# Editing a minibinder against antibiotic biosynthesis monooxygenase

The target is antibiotic biosynthesis monooxygenase from Actinomycetes.

Target sequence: MKIEKLCAVEQAALTVRPGTQPDFEVAVEKGIDILARADGFRWAHLLHGHEAPDTYVLLVGWDSVEHHTVGFAGSELFVEWRAQIAPFLAGAPTVAHYTPT

Starting binder: QPKTPLEAYIATFLKARSGKATEAELRTMLDLLRALREEQGMTFLDEEAYREQFAEFLAVRDDPGGFNYF

Modelled complex:
């Protein structure tokens, strides 16, 4: 048995400024195009919070945690990403990573 | 050649993240962000959003570890 290349799932919990949800969702579409240029990016999905409508979860698949936290976060793409997204946020995002079992 | 608004914004952001941007440079960064979004044809966000972005840049100057990977 060989361990194939594992993926890592970024989970970012986001709270947005009230009333900006439609514009935020458009900005995330553009932000995902930026993410797609990053080394090790696999996929992304934006989930809208049911219980708290100002909240979202962004899920991003990466080749490894370090592709996100070192590669992307240290890149010029990260700066472009923040320009698209950060103005909508009502507070610091909560970020965690998960790996398949 | 002169830097594009995107190149200038990126350079200033990286300087701010390393704690090396002056207060004057941080103030111009918000103008660069606005210019960048207008150049890309995006609707300008309200002034409150820009002021909160500026407050984040000041926090990064004082704590360079903030906002490291989102």
């Amino acid at each position: 048995m060989k361990i194939e290349k594992l993926c890592a799932v970024e989970q970012a919990a986001l709270t947005v400024r009230p009333g900006t949800q439609p514009d935020f969702e458009v900005a995330v579409e553009k932000g995902i195009d930026i993410l797609a240029r990053a080394d090790g990016f696999r996929w992304a999905h934006l989930l809208h919070g049911h219980e708290a409508p100002d909240t979202y979860v962004l899920l991003v698949g990466w080749d490894s945690v370090e592709h996100h936290t070192v590669g992307f976060a240290g890149s010029e793409l990260f700066v472009e990403w923040r320009a698209q997204i950060a103005p909508f946020l009502a507070g610091a995002p909560t970020v965690a990573h998960y790996t398949p079992t | 050649q002169p830097k594009t608004p995107l190149e200038a914004y990126i350079a200033t952001f990286l300087k701010a993240r390393s704690g090396k941007a002056t207060e004057a440079e941080l103030r111009t960064m918000l103008d660069l962000l606005r210019a960048l979004r207008e150049e890309q044809g995006m609707t300008f966000l309200d002034e409150e959003a820009y002021r909160e972005q500026f407050a984040e840049f000041l926090a990064v100057r004082d704590d360079p570890g903030g906002f490291n990977y989102f």

Every structure and binding effect here is computed rather than measured.

## Mutant 1: F70S

F70S replaces the binder's last residue, Phe70, whose ring nestles among the target's Ala12, Leu14, Trp81, Ile85, Leu89, Pro93 and Val95. The mutant is a poorer predicted binder than the start. It has no reliable pose, probably because small, polar serine cannot fill this hydrophobic pocket.

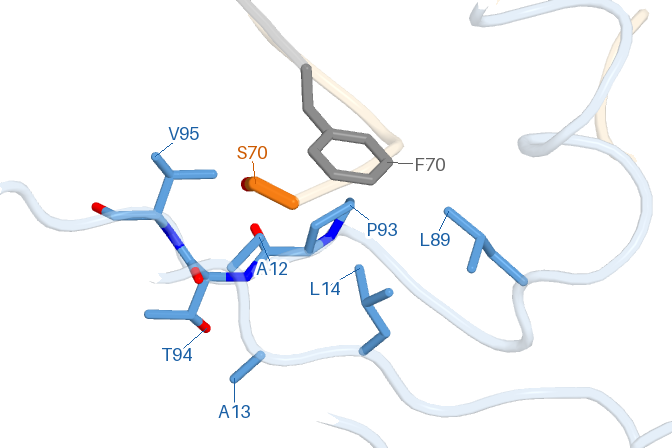
F70S overlaid on the earlier pose, with the old side chain gray, the new one orange and target residues, including Leu14, Leu89 and Val95, blue. Only one of the repeated predictions is pictured each time, with dashes for its possible hydrogen bonds; the text counts only contacts that most of the models share.

## Mutant 2: L6N, A49F, F70I

The binder's Leu6, on helix 1, touches target Glu80; its Ala49, on helix 3, meets target Arg17 and Pro87; and its Phe70 fills the pocket. Changing all three leaves predicted affinity about level, so the start remains the running best.

Binder Ile70 still reaches target Ala12, Leu14 and Pro93, Phe49 keeps target Pro87, and Asn6 has no steady partner. Isoleucine may be a passable substitute, though the other edits could mask a cost.

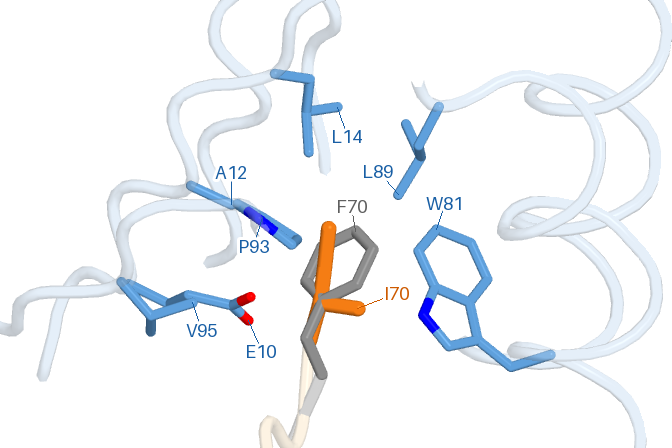
F70I among target residues including Ala12, Leu14, Trp81 and Pro93.

## Mutant 3: F70V

F70V swaps the same pocket-filling ring for valine. This mutant scores below the start and cannot be placed with confidence. Valine is hydrophobic but short, suggesting that the pocket needs bulk too.

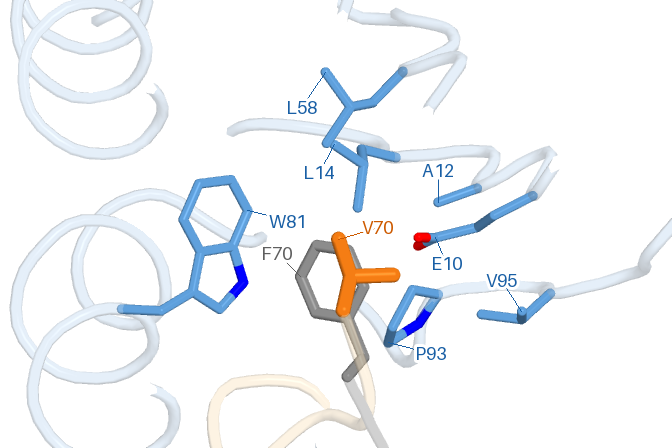
F70V near target Ala12, Leu14, Trp81 and Val95.

## Mutant 4: K3S, L6N

The binder's Lys3, in the opening loop, has no lasting target contact, while its Leu6 rests against target Glu80. Together the edits give a far better predicted binder, which becomes the running best.

Neither new residue holds on to the target. Binder Phe70 gains target Leu58, while losses include the salt bridge from binder Glu52 to target Arg17. Removing a greasy side chain beside a charged one may help, but the contacts do not settle which edit matters.

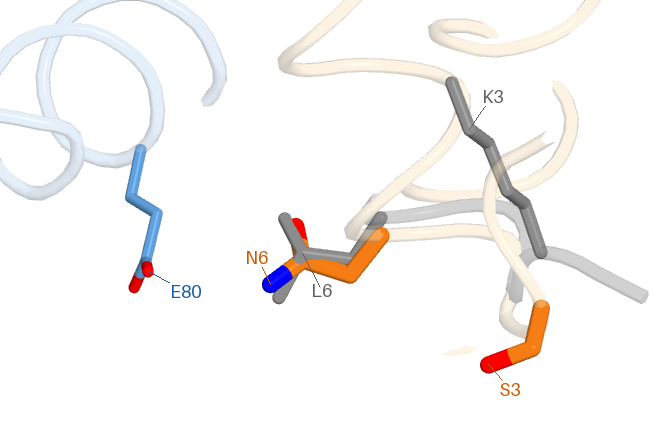
L6N and K3S, shown with target Glu80.

## Mutant 5: N68P

Asn68, in the binder's tail, only brushes target Arg82, Ala92 and Pro93. Proline here is expected to reduce affinity sharply. It grazes target Phe78, and binder Phe70 loses target Ala12, Leu14 and Leu58. In this sequence, proline's restricted backbone may pull the terminal ring partly out of its pocket.

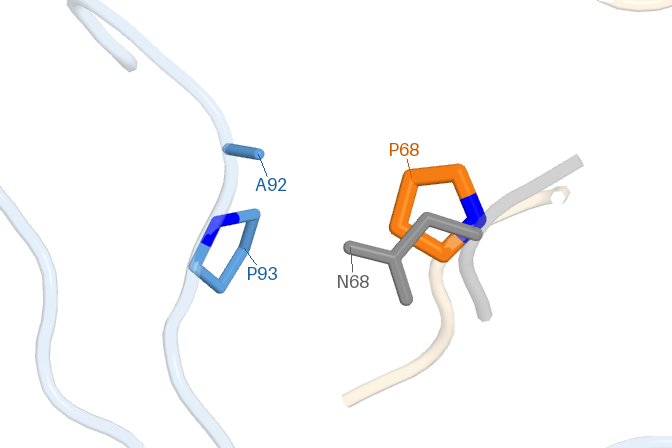
N68P beside target Ala92 and Pro93.

## Mutant 6: I10T, R37Y, F67V

Binder Ile10 lies against target Glu76 and Val79. Arg37, on binder helix 2, hydrogen-bonds to the backbone of target Ala83 and Gln84, and the tail's Phe67 skims target Phe78. The mutant scores far below the running best, with no dependable pose. Lost packing and lost hydrogen bonds are both plausible causes.

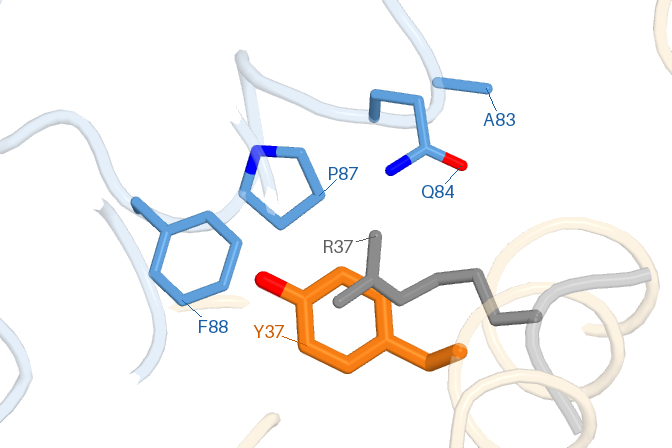
R37Y near target Ala83, Gln84, Pro87 and Phe88.

## Mutant 7: A35R

Ala35 sits on binder helix 2 without a regular target partner. Arginine there makes a much poorer predicted binder. It finds no partner either, and binder Thr43 loses its contact with target Asp23, which hardly explains so large a drop.

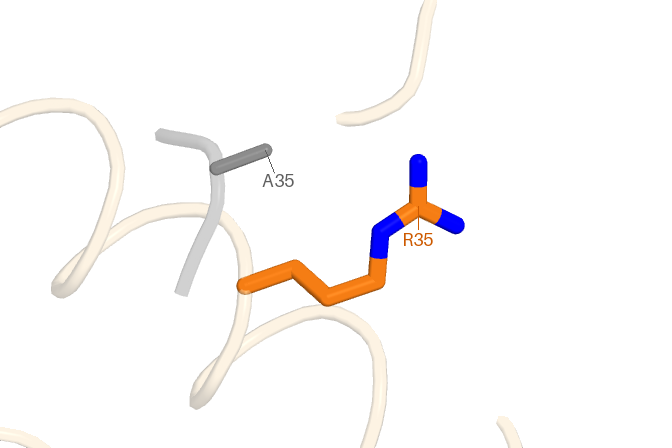
A35R, with no target residue close enough to draw.

## Mutant 8: N68Y

N68Y puts a large ring where the binder's asparagine lightly touches target Arg82, Ala92 and Pro93. The result scores well below the running best. No convincing pose emerges; perhaps tyrosine crowds the pocket's rim.

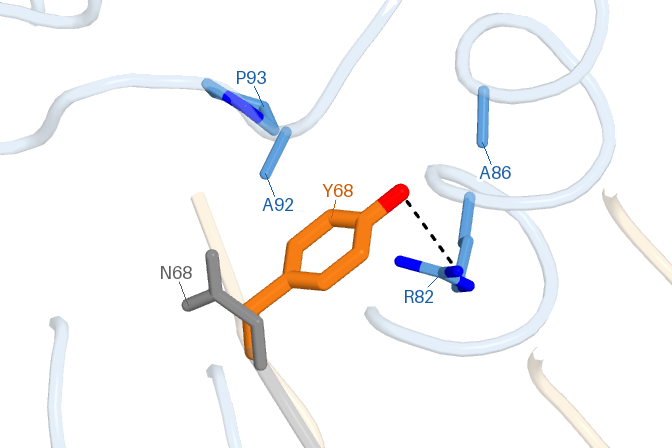
N68Y with target Arg82, Ala86, Ala92 and Pro93.

## Mutant 9: F67P

The binder's Phe67 makes only glancing contact with target Phe78. Swapping it for proline is expected to reduce affinity greatly. The binder's placement becomes uncertain, hinting that this position influences the tail's shape.

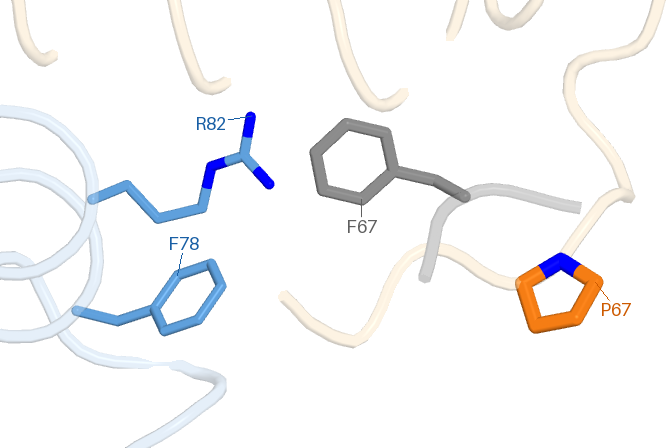
F67P overlaid on the earlier pose, near target Phe78 and Arg82.

## Mutant 10: S18T, A35R, F67P

S18T, on binder helix 1, joins A35R and F67P. Of the old residues, only Phe67 reaches the target, faintly, at target Phe78. The combination scores above the running best and replaces it.

None of the new residues contacts the target consistently, but helix 1 changes its grip. Binder Asn6 now touches target Ala83 and hydrogen-bonds to target Gln84, and binder Tyr9 hydrogen-bonds to target Arg82, while some packing against target Glu76, Phe78 and Val79 goes. Two of these edits score poorly alone, so their effects appear to depend on context. S18T is untested by itself.

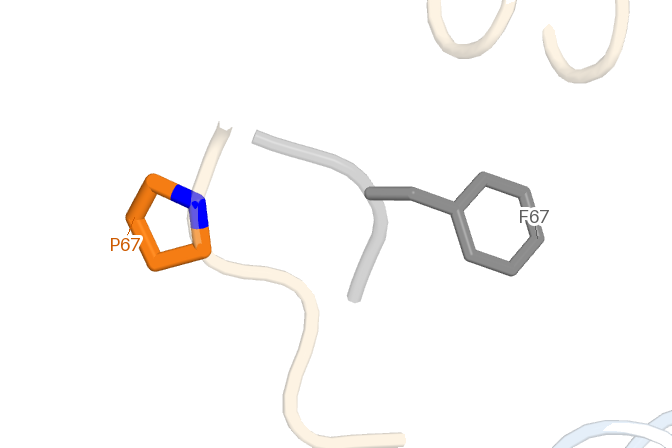
F67P with the old binder overlaid on the new pose and no target residue near enough to draw.

## Mutant 11: D46G, E52R

The binder's loop residue Asp46 grazes target Arg17, and its Glu52, on helix 3, grazes target Gly91. This mutant is a far poorer predicted binder and lacks a trustworthy pose. Glycine may loosen the loop, and the more positive surface may repel target Arg17.

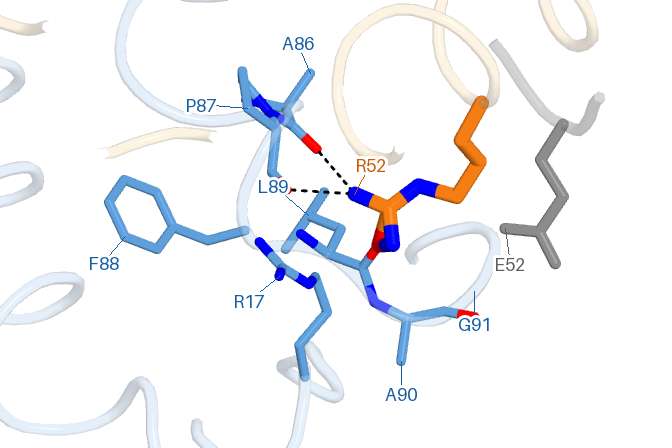
E52R near target Arg17, Pro87 and Gly91.

## Mutant 12: D63N

D63N neutralizes a binder loop residue with no stable target contact. It scores far below the running best, and the pose is unresolved. The contacts offer no explanation.

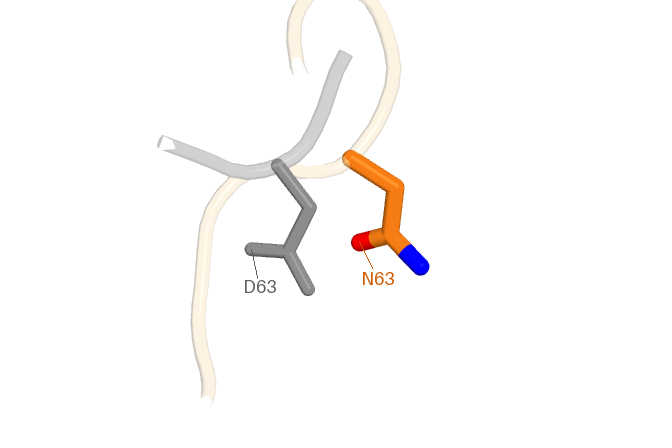
D63N overlaid on the earlier pose, with no target residue in drawing range.

## Mutant 13: F44E, Y69Q

Phe44, in a binder loop, presses against target Thr20, Pro87 and Phe88. The tail's Tyr69 touches target Thr69 and forms a backbone hydrogen bond with target His68. The pair of edits is expected to reduce affinity severely. No clear pose remains, possibly because polar side chains cannot replace the rings' packing.

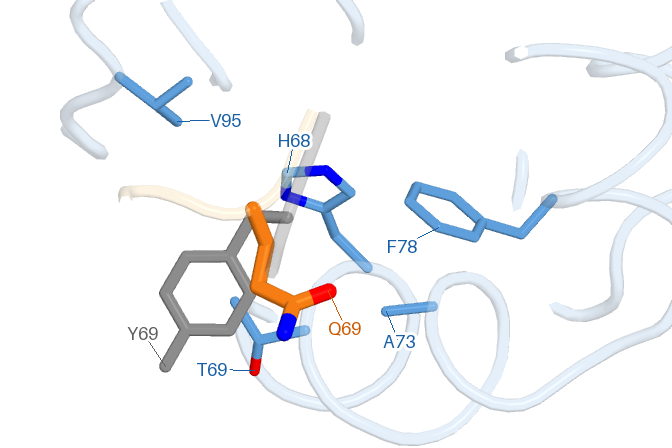
Y69Q among target His68, Thr69, Phe78 and Val95.

## Mutant 14: E56Y, Y69N

Glu56, on binder helix 3, forms a salt bridge with target Arg82, while binder Tyr69 sits by target His68 and Thr69. Replacing both yields a much poorer predicted binder with no settled placement. Tyrosine cannot supply the charge and asparagine offers less packing surface; either could be responsible.

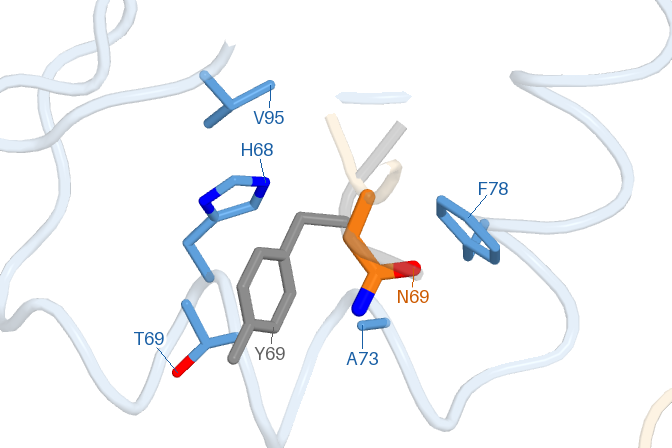
Y69N beside target His68, Thr69, Phe78 and Val95.

## Mutant 15: Y9L, F44L, N68Y

The binder's Tyr9 and Asn68 both hydrogen-bond to target Arg82, and its Phe44 covers target Thr20, Pro87 and Phe88. The triple mutant scores far below the running best. Its pose is doubtful, so disrupted bonding to target Arg82 and thinner loop packing are only possible reasons.

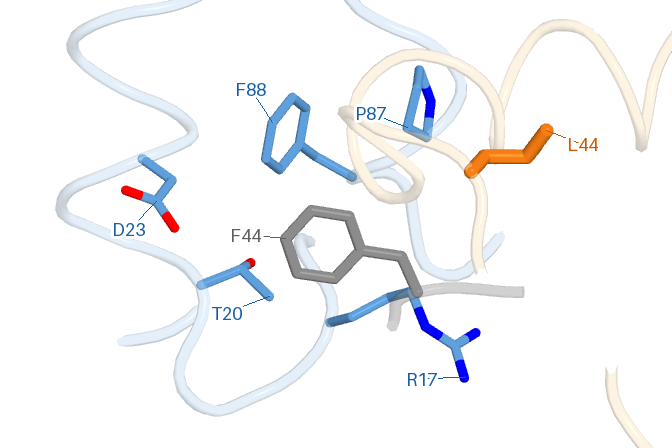
F44L overlaid on the earlier pose, near target Thr20, Pro87 and Phe88.

## Mutant 16: F44L, D46S

Here binder Phe44 gives up its ring on that same patch, and binder Asp46 loses its charge at the edge of target Arg17. A steep fall in affinity is predicted, with no reliable pose. The loop may need the ring, the acid or both.

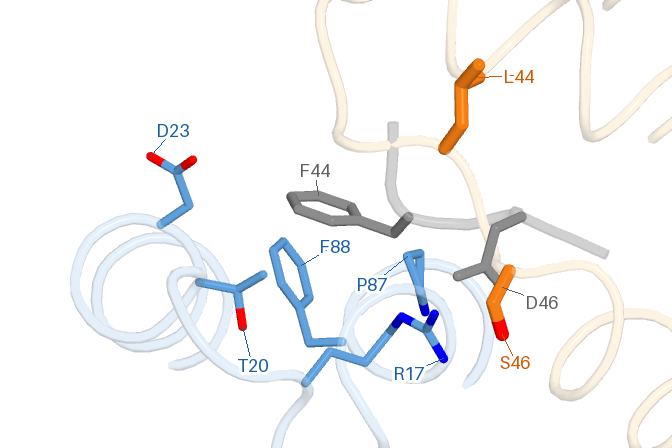
F44L and D46S overlaid on the earlier pose, with target Arg17, Thr20, Pro87 and Phe88.

## Mutant 17: N68P

Binder Asn68 now follows Pro67 and hydrogen-bonds to target Arg82. In this setting N68P is expected to enhance affinity, and the mutant becomes the running best.

Binder Pro68 bonds to target Arg82 through its backbone. Binder Tyr69 trades its hydrogen bond to target His68 for packing against target His68, Val95 and His97, while binder Phe70 loses a backbone bond to target Arg82. Consecutive prolines may stiffen the tail into a useful shape, which could explain the contrast with mutant 5.

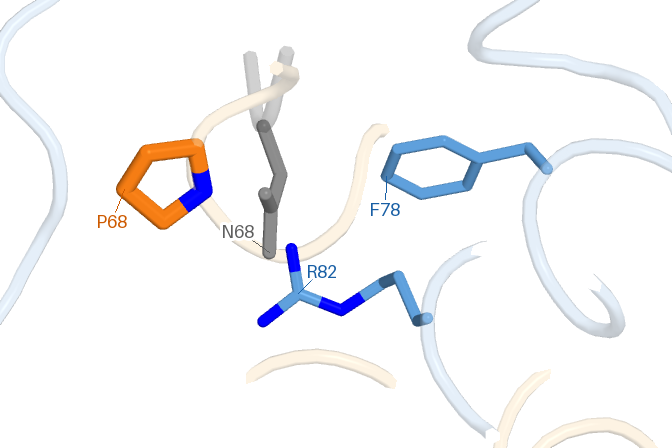
N68P beside target Phe78 and Arg82.

## Mutant 18: Y9F, L14K, A49L

Binder Tyr9 hydrogen-bonds to target Arg82, binder Leu14 leans on target Glu76, and binder Ala49 just reaches target Arg17. The mutant is a far poorer predicted binder, with no secure pose. Losing the tyrosine hydroxyl may matter, but the three edits cannot be separated.

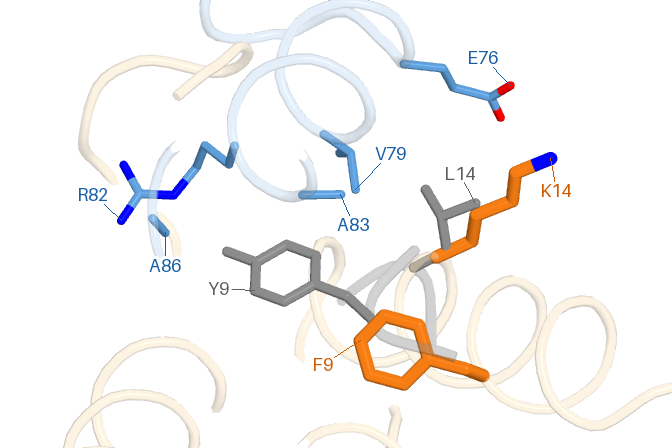
Y9F and L14K overlaid on the earlier pose, near target Glu76, Val79, Arg82 and Ala83.

## The final design

The overall best is mutant 17, carrying K3S, L6N, S18T, A35R, F67P and N68P. It is a far better predicted binder than the start, with a confidently modelled interface.

Final binder: QPSTPNEAYIATFLKARTGKATEAELRTMLDLLRRLREEQGMTFLDEEAYREQFAEFLAVRDDPGGPPYF

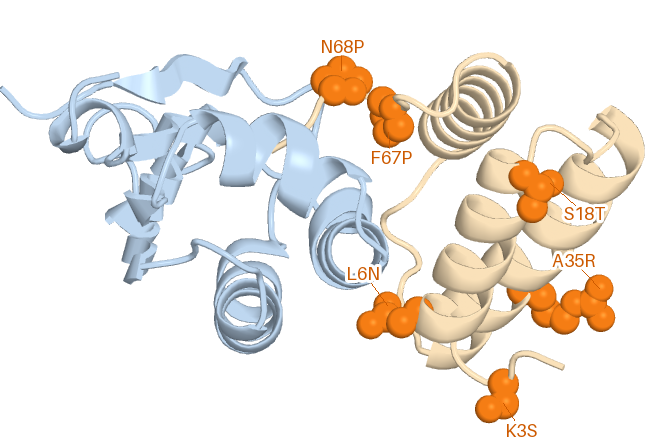
The final complex, with the target pale blue, the binder pale orange and side chains that differ from the start as orange spheres.

## What this target wants

The predictions favor a large hydrophobic residue at binder position 70, against target Trp81, Ile85, Leu89 and Pro93. They also favor keeping aromatic rings at binder position 69, by target His68 and Val95, and position 44, over target Pro87 and Phe88, though that evidence comes from combined edits.

Target Arg82 is the polar hub, engaged by the binder's Tyr9, acidic Glu56 and Pro68 backbone. On binder helix 1, hydrophobic Ile10 and Phe13 cover target Val79, polar Asn6 bonds to target Gln84, and the binder's Arg17 bonds to the backbone of target Ala73 and Ser75.

The predictions disfavor small residues at binder position 70, tyrosine at 68, and mutants that remove the binder's acids, even Asp63 away from the interface. Binder Arg35, Pro67 and Pro68 are favored only in combination: each scores far lower when added alone to mutant 4.